Biochemist: The target is a DUF3253 domain-containing protein from Pyrenophora: MFLSNYFALPRRLGALASGDWLYAMALDDAQREVILRHADRLLSTRAWPKTICPSEIARALSRQELETLDASEWRDTMDAIRELVWEKRAAGEVEVMQKGQLVEAESLEHVRGPIRVRNIKK

The starting antibody Fv, numbered sequentially along each chain, is: VH: EVQLEQSGAELMKPGASVKISCKATGYIYPNLFIEWIKQRPGHSLEWIGEIYLIRGIAYYNEKVKGKVTFTADASSNTAYMQLSSLTSEDSAVYYCARYGDKGSYWGQGTTLTVSS VL: DIELTQSPATLSVTPGDSVSLSCRASQSVNDNLHWYQQKSHESPRLLIKYATQSISGIPSRFSGSGSGTDFTLSINSVETEDFGVYFCQQTRDYPFTFGGGTKLDIK

This is the structural model for those sequences.
């Protein structure tokens, strides 16, 4: 039954591909856990006041984890990772920074350019 | 300074279960992963798995599926490893460890001896 | 599982010699390879993280090099306190495997 696998894969990507934010918002719990595990590890080991870049989370993903995320390569995961980082900020777990200053925007869609992330000061 | 303190040596009979503790002390957030490592005499180190303390989420080496269970008490910064259905192959020193930006921190080890 | 092969298994040296210990991975681990020292009856101690990065409190005679699949731990001018077993570990993919170790004997 090769057609069922083909239809599942293209339809999953096609149904989610109306926009990158829709792909990120459609992650299931297992997919979120893969990303959050790497985020939590990097943040837990990075000494205050140092920051991480969201791309460090993306580049930490293994080939198997990329397959779980329906991603061809790590760059495909960046929008989802930025959304999850923003969720952690909203939960008071991390701060998001640009050029050494806290980002004060109320939504991610108003943030332009690269961001840096660190745990809230202990 | 961060320190990991493990529970003491255990002498157990085959078929029993044992629970080893690892308490983190010092300036610690529960936002940390505790690694568990096994070392049998004359053998290399074997990664058993890890637990993210604050969420209690565990990740296991597939080779220990059904043998090992990790739990955590985030309020006391303590991780636990339970081994079940003990055999002589479980006789080893068990370490807990954590990795940090400035280095790694290892417990003193817990010696488990399984003997009839 | 990513297999790590360490060589040589045993190395005997005179204090003052310089040595290199090898760790080869069965597939790329990028720079996610770490070096540990374990002395008799002690817990392992981290010497080098992420292939090349130094650790505060570790003597500068210890250095790491390599990336991908081939990694080296170098010890310049070995001291008598350096005897023990050296392990590499990868943290690229689960399970986070260790190498078999290299025993460094000081004459």
């Amino acid at each position: 039954m090769f057609l069922s696998n083909y239809f599942a894969l293209p339809r999953r990507l096609g149904a989610l591909a109306s926009g990158d934010w829709l792909y990120a918002m459609a992650l299931d719990d297992a997919q979120r856990e893969v990303i959050l595990r790497h985020a939590d590890r990097l943040l837990s080991t990075r000494a205050w006041p140092k920051t991480i870049c969201p791309s460090e989370i993306a580049r930490a993903l293994s080939r198997q984890e990329l397959e779980t995320l329906d991603a061809s390569e790590w760059r495909d995961t960046m929008d989802a990772i930025r959304e999850l980082v923003w969720e952690k900020r909203a939960a008071g777990e991390v701060e998001v920074m640009q050029k050494g200053q806290l980002v004060e925007a109320e939504s991610l869609e108003h943030v332009r350019g690269p961001i840096r992330v660190r745990n809230i000061k202990k | 300074e961060v320190q990991l303190e493990q529970s003491g040596a255990e002498l157990m009979k085959p078929g029993a279960s044992v629970k080893i503790s690892c308490k983190a002390t010092g300036y610690i957030y529960p936002n940390l992963f505790i690694e568990w490592i096994k070392q049998r005499p004359g053998h290399s180190l074997e990664w058993i798995g890890e637990i993210y303390l604050i969420r209690g989420i565990a990740y296991y080496n597939e080779k220990v599926k059904g043998k090992v269970t990790f739990t955590a008490d985030a309020s006391s910064n303590t991780a636990y490893m339970q081994l079940s259905s003990l055999t002589s192959e479980d006789s080893a020193v068990y370490y807990c460890a954590r990795y940090g930006d400035k280095g790694s921190y290892w417990g003193q080890g817990t010696t488990l001896t399984v003997s009839s | 599982d990513i297999e790590l092969t360490q060589s040589p298994a045993t190395l005997s040296v005179t204090p003052g010699d310089s040595v290199s210990l090898s760790c080869r991975a069965s597939q790329s681990v990028n720079d996610n390879l770490h070096w540990y020292q374990q002395k008799s009856h002690e817990s392992p101690r981290l010497l080098i993280k992420y292939a090349t990065q130094s650790i505060s409190g570790i003597p500068s005679r210890f250095s790491g090099s390599g990336s991908g699949t081939d990694f080296t731990l170098s010890i310049n001018s070995v001291e008598t306190e350096d005897f023990g077993v050296y392990f590499c570990q990868q943290t690229r993919d689960y399970p986070f495997t260790f190498g078999g170790g290299t025993k460094l004997d000081i004459k």

Where do they meet?

Structural biologist: Mainly along the target helix spanning Glu33 to Thr45, the following loop, and Ala60 and Leu61. Target Arg41 pairs with heavy-chain Glu35 and Glu50, amid heavy-chain Phe33 and light-chain Tyr94 and Phe96. All structures here are predicted, and the binding outcomes are computed from them rather than measured.

Biochemist: Is heavy-chain Y29L with light-chain R92F and F96Q bad news for binding?

Structural biologist: Yes, the prediction is very bad news, so the parent stays. In the parent, heavy-chain Tyr29 grazes the target's C-terminus, light-chain Arg92 hydrogen-bonds to the backbone of target Ala60 and Leu61, and light-chain Phe96 rests against target Arg41. The mutant cannot be placed reliably, and no single swap can be blamed.

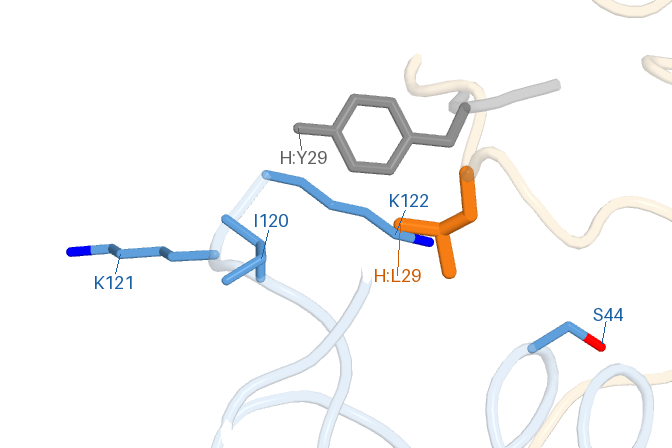
Heavy-chain Y29L on the parent's pose, with the old side chain gray, the new one orange, and target Ser44, Ile120, Lys121 and Lys122 blue. Here and below, any dashes link polar atoms that lie close in one sampled model; a bond that most other predictions lack is treated as absent in the text.

Biochemist: Gain, loss or no change from heavy-chain L32N, I54Q and G100N?

Structural biologist: A predicted gain, making this the parent. In CDR-H3, Asn100 packs against target Thr45, which glycine only brushes. Position 32 loses a faint touch on target Ser44, and 54 has no stable contact either way. The added packing may help, but its effect isn't isolated.

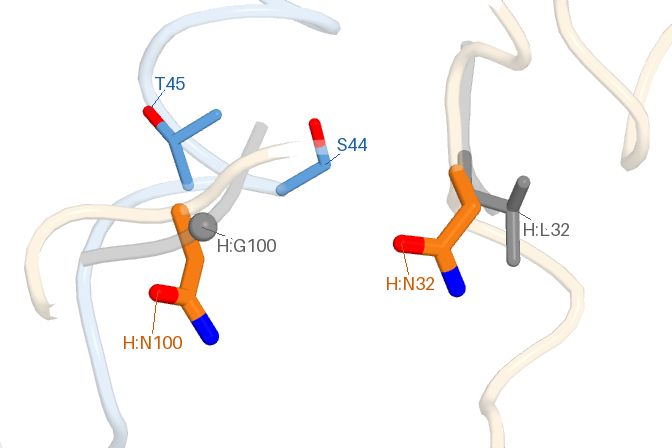
Heavy-chain G100N and L32N with target Ser44 and Thr45.

Biochemist: Do light-chain R92K, D93G and F96G reduce affinity?

Structural biologist: Yes, predicted affinity falls, and the parent stays. These CDR-L3 positions lose their respective contacts with target Ala60 and Leu61, Ser62, and Arg41. Neighbouring light-chain Tyr94 also lets go of target Arg37 and Arg41, perhaps because two glycines loosen the loop.

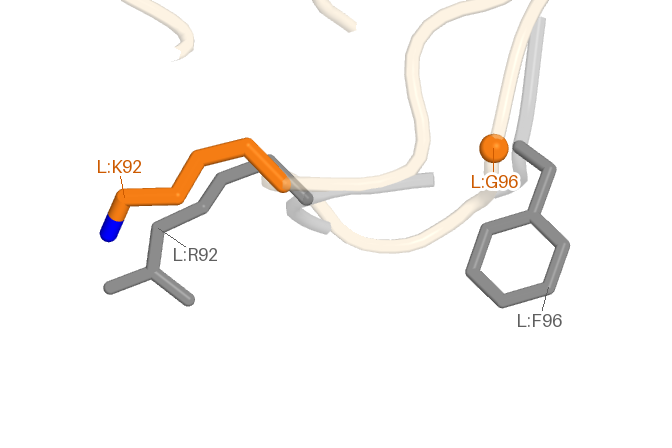
Light-chain R92K and F96G, with the parent laid onto the mutant's pose.

Biochemist: What are heavy-chain N31Y, E50L and Y99F likely to do to binding?

Structural biologist: They are expected to diminish it greatly and are dropped. No trustworthy complex emerges. The parent's Asn31 and Tyr99 only skim the target, whereas Glu50 forms a salt bridge with target Arg41. Leucine cannot supply that charge, making E50L the main suspect, though an unproven one.

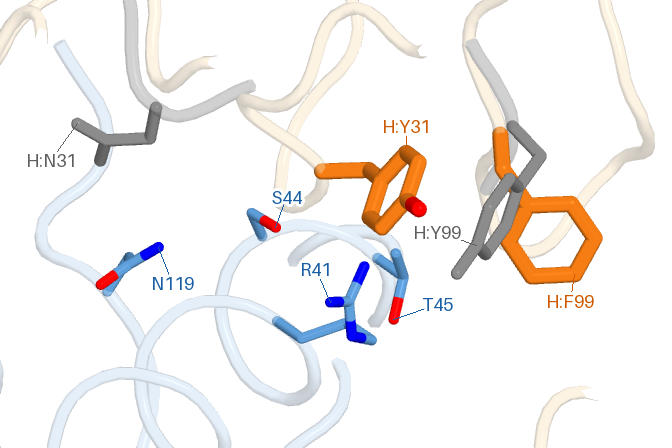
Heavy-chain N31Y and Y99F on the parent's pose, with target Arg41, Ser44, Thr45 and Asn119.

Biochemist: Pick the word for binding with heavy-chain L53P: stronger or weaker?

Structural biologist: Stronger, by prediction, and this mutant becomes the parent. Neither residue holds a lasting target contact, so contacts don't explain it. Proline restricts the backbone and might steady CDR-H2.

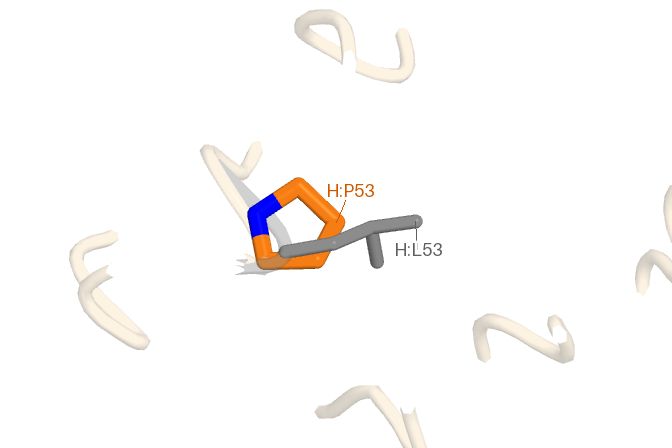
Close-up of heavy-chain L53P.

Biochemist: What follows from heavy-chain Y52S and R55N?

Structural biologist: Decline, predicted to be steep, so the parent stays. Its Tyr52 lies against target Asp40, and its Arg55, initially paired with target Glu93, now bridges to target Glu33 and Asp40. The mutant's placement is uncertain, but shorter, neutral side chains would plausibly sacrifice both packing and charge pairing.

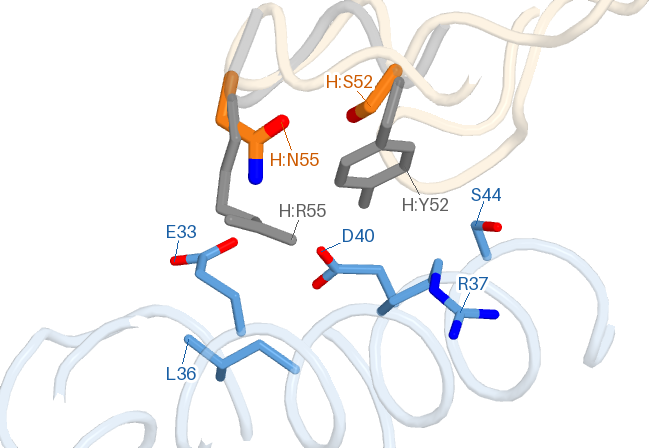
Heavy-chain Y52S and R55N on the parent's pose, with target Glu33, Leu36, Arg37 and Asp40.

Biochemist: Are heavy-chain E35W and R55Q with light-chain R92T bad news?

Structural biologist: Yes, very bad in the prediction, and none is kept. The swaps remove the charges that pair with target Arg41, Glu33 and Asp40, plus the arginine that bonds to the target backbone. Without a dependable model of the mutant, any of these could be responsible.

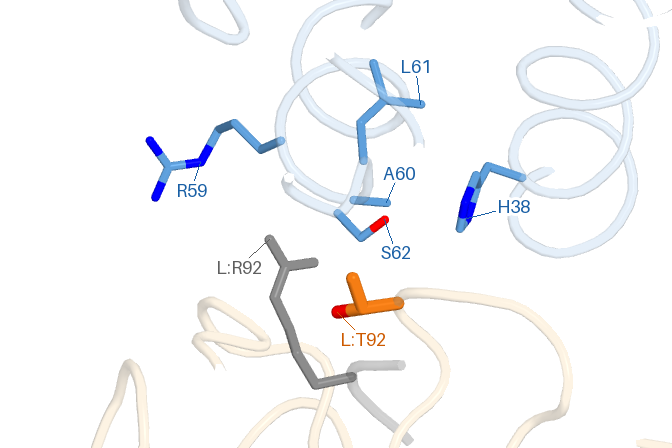
Light-chain R92T with target His38, Arg59, Ala60, Leu61 and Ser62.

Biochemist: Gain, loss or no change from heavy-chain I28S with light-chain F96W?

Structural biologist: A large computed gain, and both carry forward. Heavy-chain position 28 makes no persistent contact before or after. Light-chain Trp96 packs against target Arg41 as phenylalanine does, and its broader ring may suit arginine's flat, charged group better. Meanwhile, heavy-chain Glu50 gains a salt bridge to target Arg37, and heavy-chain Asp101 loses one to target Lys50. Tryptophan is a tempting explanation, but the swaps come together.

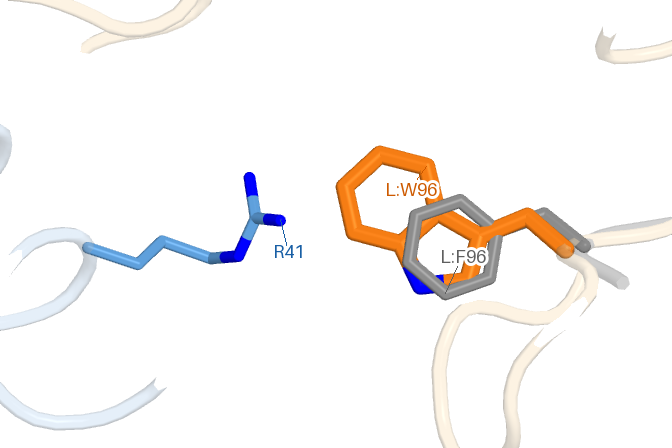
Light-chain F96W with target Arg41.

Biochemist: Does heavy-chain R55Y reduce affinity?

Structural biologist: Yes, modelled affinity drops sharply, so Arg55 stays. The mutant finds no convincing position on the target. Tyrosine cannot form arginine's salt bridges with target Glu33 and Asp40, and this lone swap suggests that bulk is no substitute for positive charge here.

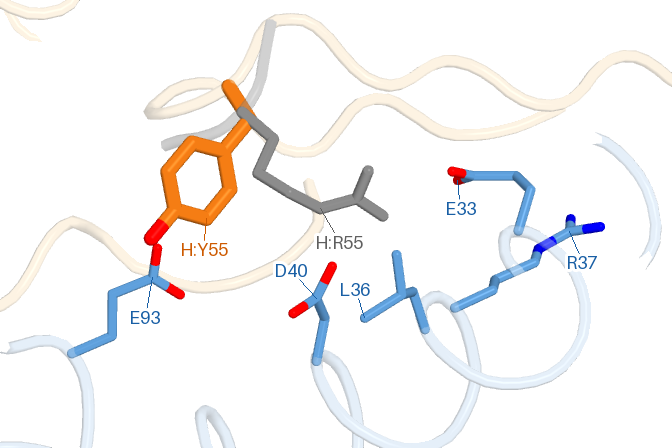
Heavy-chain R55Y on the parent's pose, with target Glu33, Arg37, Asp40 and Glu93.

Biochemist: What is heavy-chain R55E with light-chain W96Y likely to do?

Structural biologist: Greatly diminish predicted binding, leaving the parent in place. The arrangement is unresolved, but glutamate would face acidic target Glu33 and Asp40, probably turning attraction into repulsion. Tyrosine also offers target Arg41 a smaller ring.

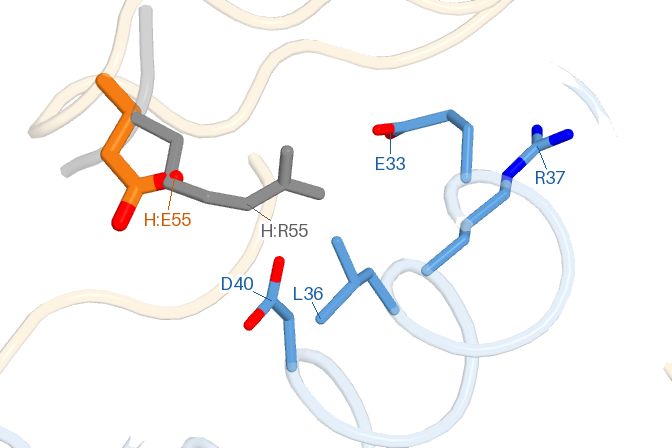
Heavy-chain R55E on the parent's pose, with target Glu33, Leu36, Arg37 and Asp40.

Biochemist: Stronger or weaker with heavy-chain Y99L?

Structural biologist: Weaker, as modelled, so Tyr99 stays. Both residues just brush target Thr45, leaving the loss unexplained by contacts. The ring may help support CDR-H3.

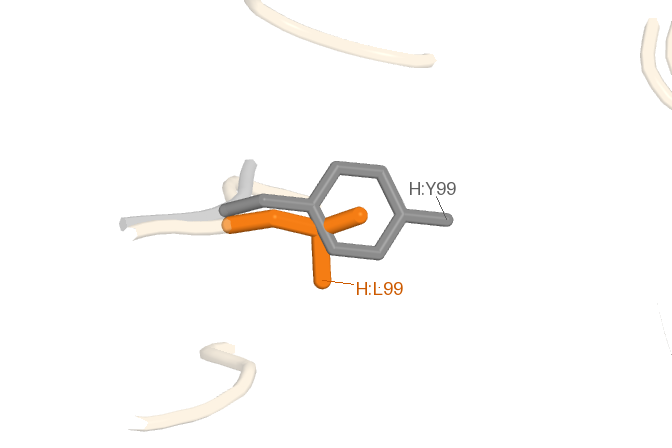
Close-up of heavy-chain Y99L.

Biochemist: Describe the consequence of light-chain R92Y.

Structural biologist: Decline, a large one by prediction, and the parent stays. Arginine's hydrogen bonds to target Ala60 and Leu61 give way to packing against target Ser62 and a bond to the backbone of target Arg63. Light-chain Asp93 gains contacts with target Ser62 and Gln64, but heavy-chain Glu50 loses its bridge to target Arg37, and heavy-chain Asp101 its packing against target Ala47. The new contacts apparently fail to compensate.

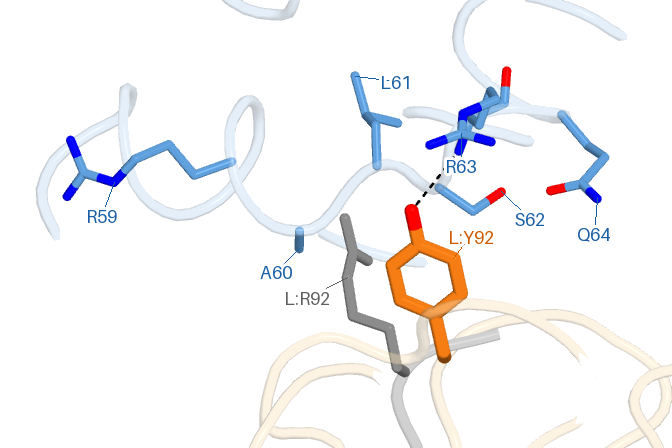
Light-chain R92Y with target Arg59 through Gln64.

Biochemist: Is heavy-chain D101L with light-chain Y94F bad news?

Structural biologist: Yes, predicted binding is far poorer, and neither is kept. Heavy-chain Asp101 hydrogen-bonds to the backbone of target Thr45 and Ala47, while light-chain Tyr94 leans on target Arg37 and hydrogen-bonds to Arg41. Both swaps remove polar side-chain groups, a plausible cost, though no reliable structure shows what replaces these contacts.

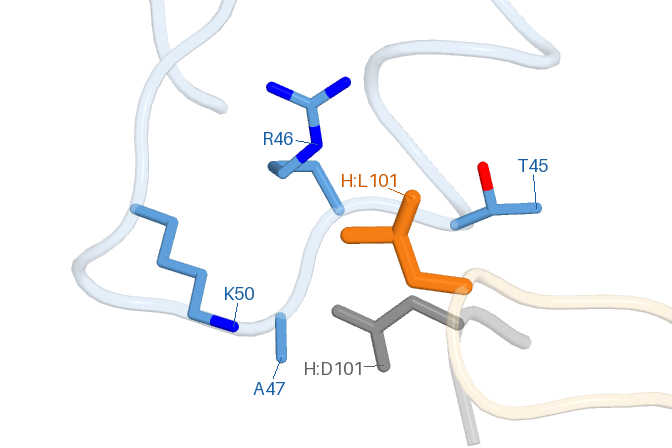
Heavy-chain D101L on the parent's pose, with target Thr45, Arg46, Ala47 and Lys50.

Biochemist: Gain, loss or no change from heavy-chain N32S and F33Y with light-chain W96Y?

Structural biologist: A large predicted loss, so the parent stands. Heavy-chain Asn32 now grazes target Ser44, heavy-chain Phe33 sits against target Arg37, Asp40 and Arg41, and light-chain Trp96 flanks that same Arg41. An extra hydroxyl at 33 might crowd the site, or the smaller ring at 96 might pack less well. With no credible pose, the cause stays open.

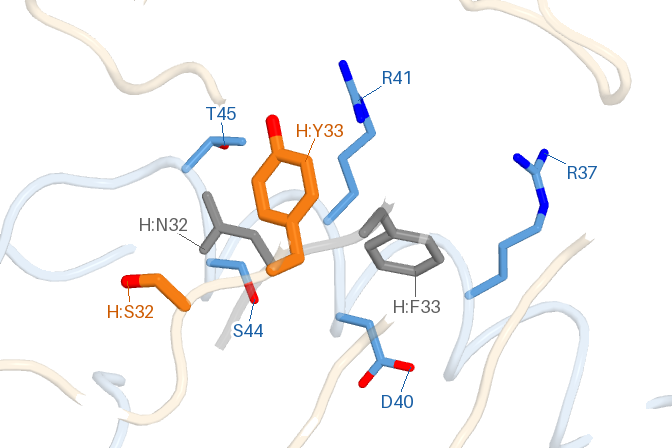
Heavy-chain F33Y and N32S with target Arg37, Asp40, Arg41, Ser44 and Thr45.

Biochemist: Which design comes out best?

Structural biologist: The one carrying heavy-chain I28S, L32N, L53P, I54Q and G100N with light-chain F96W. Its interface is confidently modelled, and its predicted binding is far better than at the start: VH: EVQLEQSGAELMKPGASVKISCKATGYSYPNNFIEWIKQRPGHSLEWIGEIYPQRGIAYYNEKVKGKVTFTADASSNTAYMQLSSLTSEDSAVYYCARYNDKGSYWGQGTTLTVSS VL: DIELTQSPATLSVTPGDSVSLSCRASQSVNDNLHWYQQKSHESPRLLIKYATQSISGIPSRFSGSGSGTDFTLSINSVETEDFGVYFCQQTRDYPWTFGGGTKLDIK

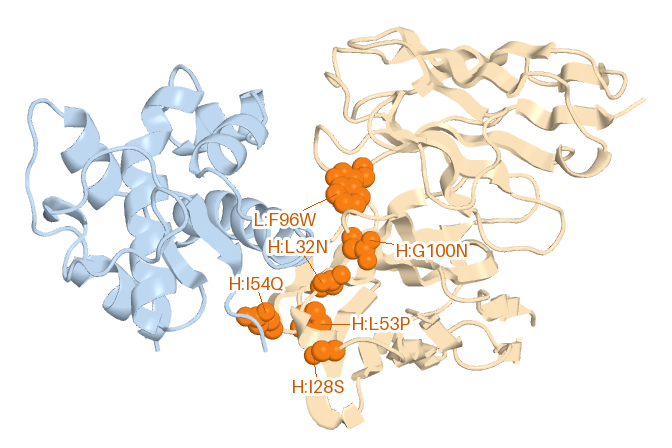
The final complex, with the target pale blue, the binder pale orange and the changed side chains as orange spheres.

Biochemist: What does this target want from a binder?

Structural biologist: The predictions favor acids and aromatic rings around target Arg37 and Arg41: heavy-chain Glu35, Glu50 and Phe33, with light-chain Tyr94 and Trp96. Target Glu33 and Asp40 call for a positive partner, heavy-chain Arg55, supported by heavy-chain Tyr52 and Tyr59. Heavy-chain Asp101 and light-chain Arg92 supply hydrogen bonds to the target backbone.

The favored mutants preserve that chemistry while changing loop positions with little direct contact, in one case alongside a larger ring at light-chain 96. Avoid removing or reversing the paired charges, replacing light-chain Arg92, or shrinking light-chain 96, remembering that much of this evidence comes from combined swaps. Sparse contact doesn't always make a position free to change, either: the predictions prefer tyrosine to leucine at heavy-chain 99.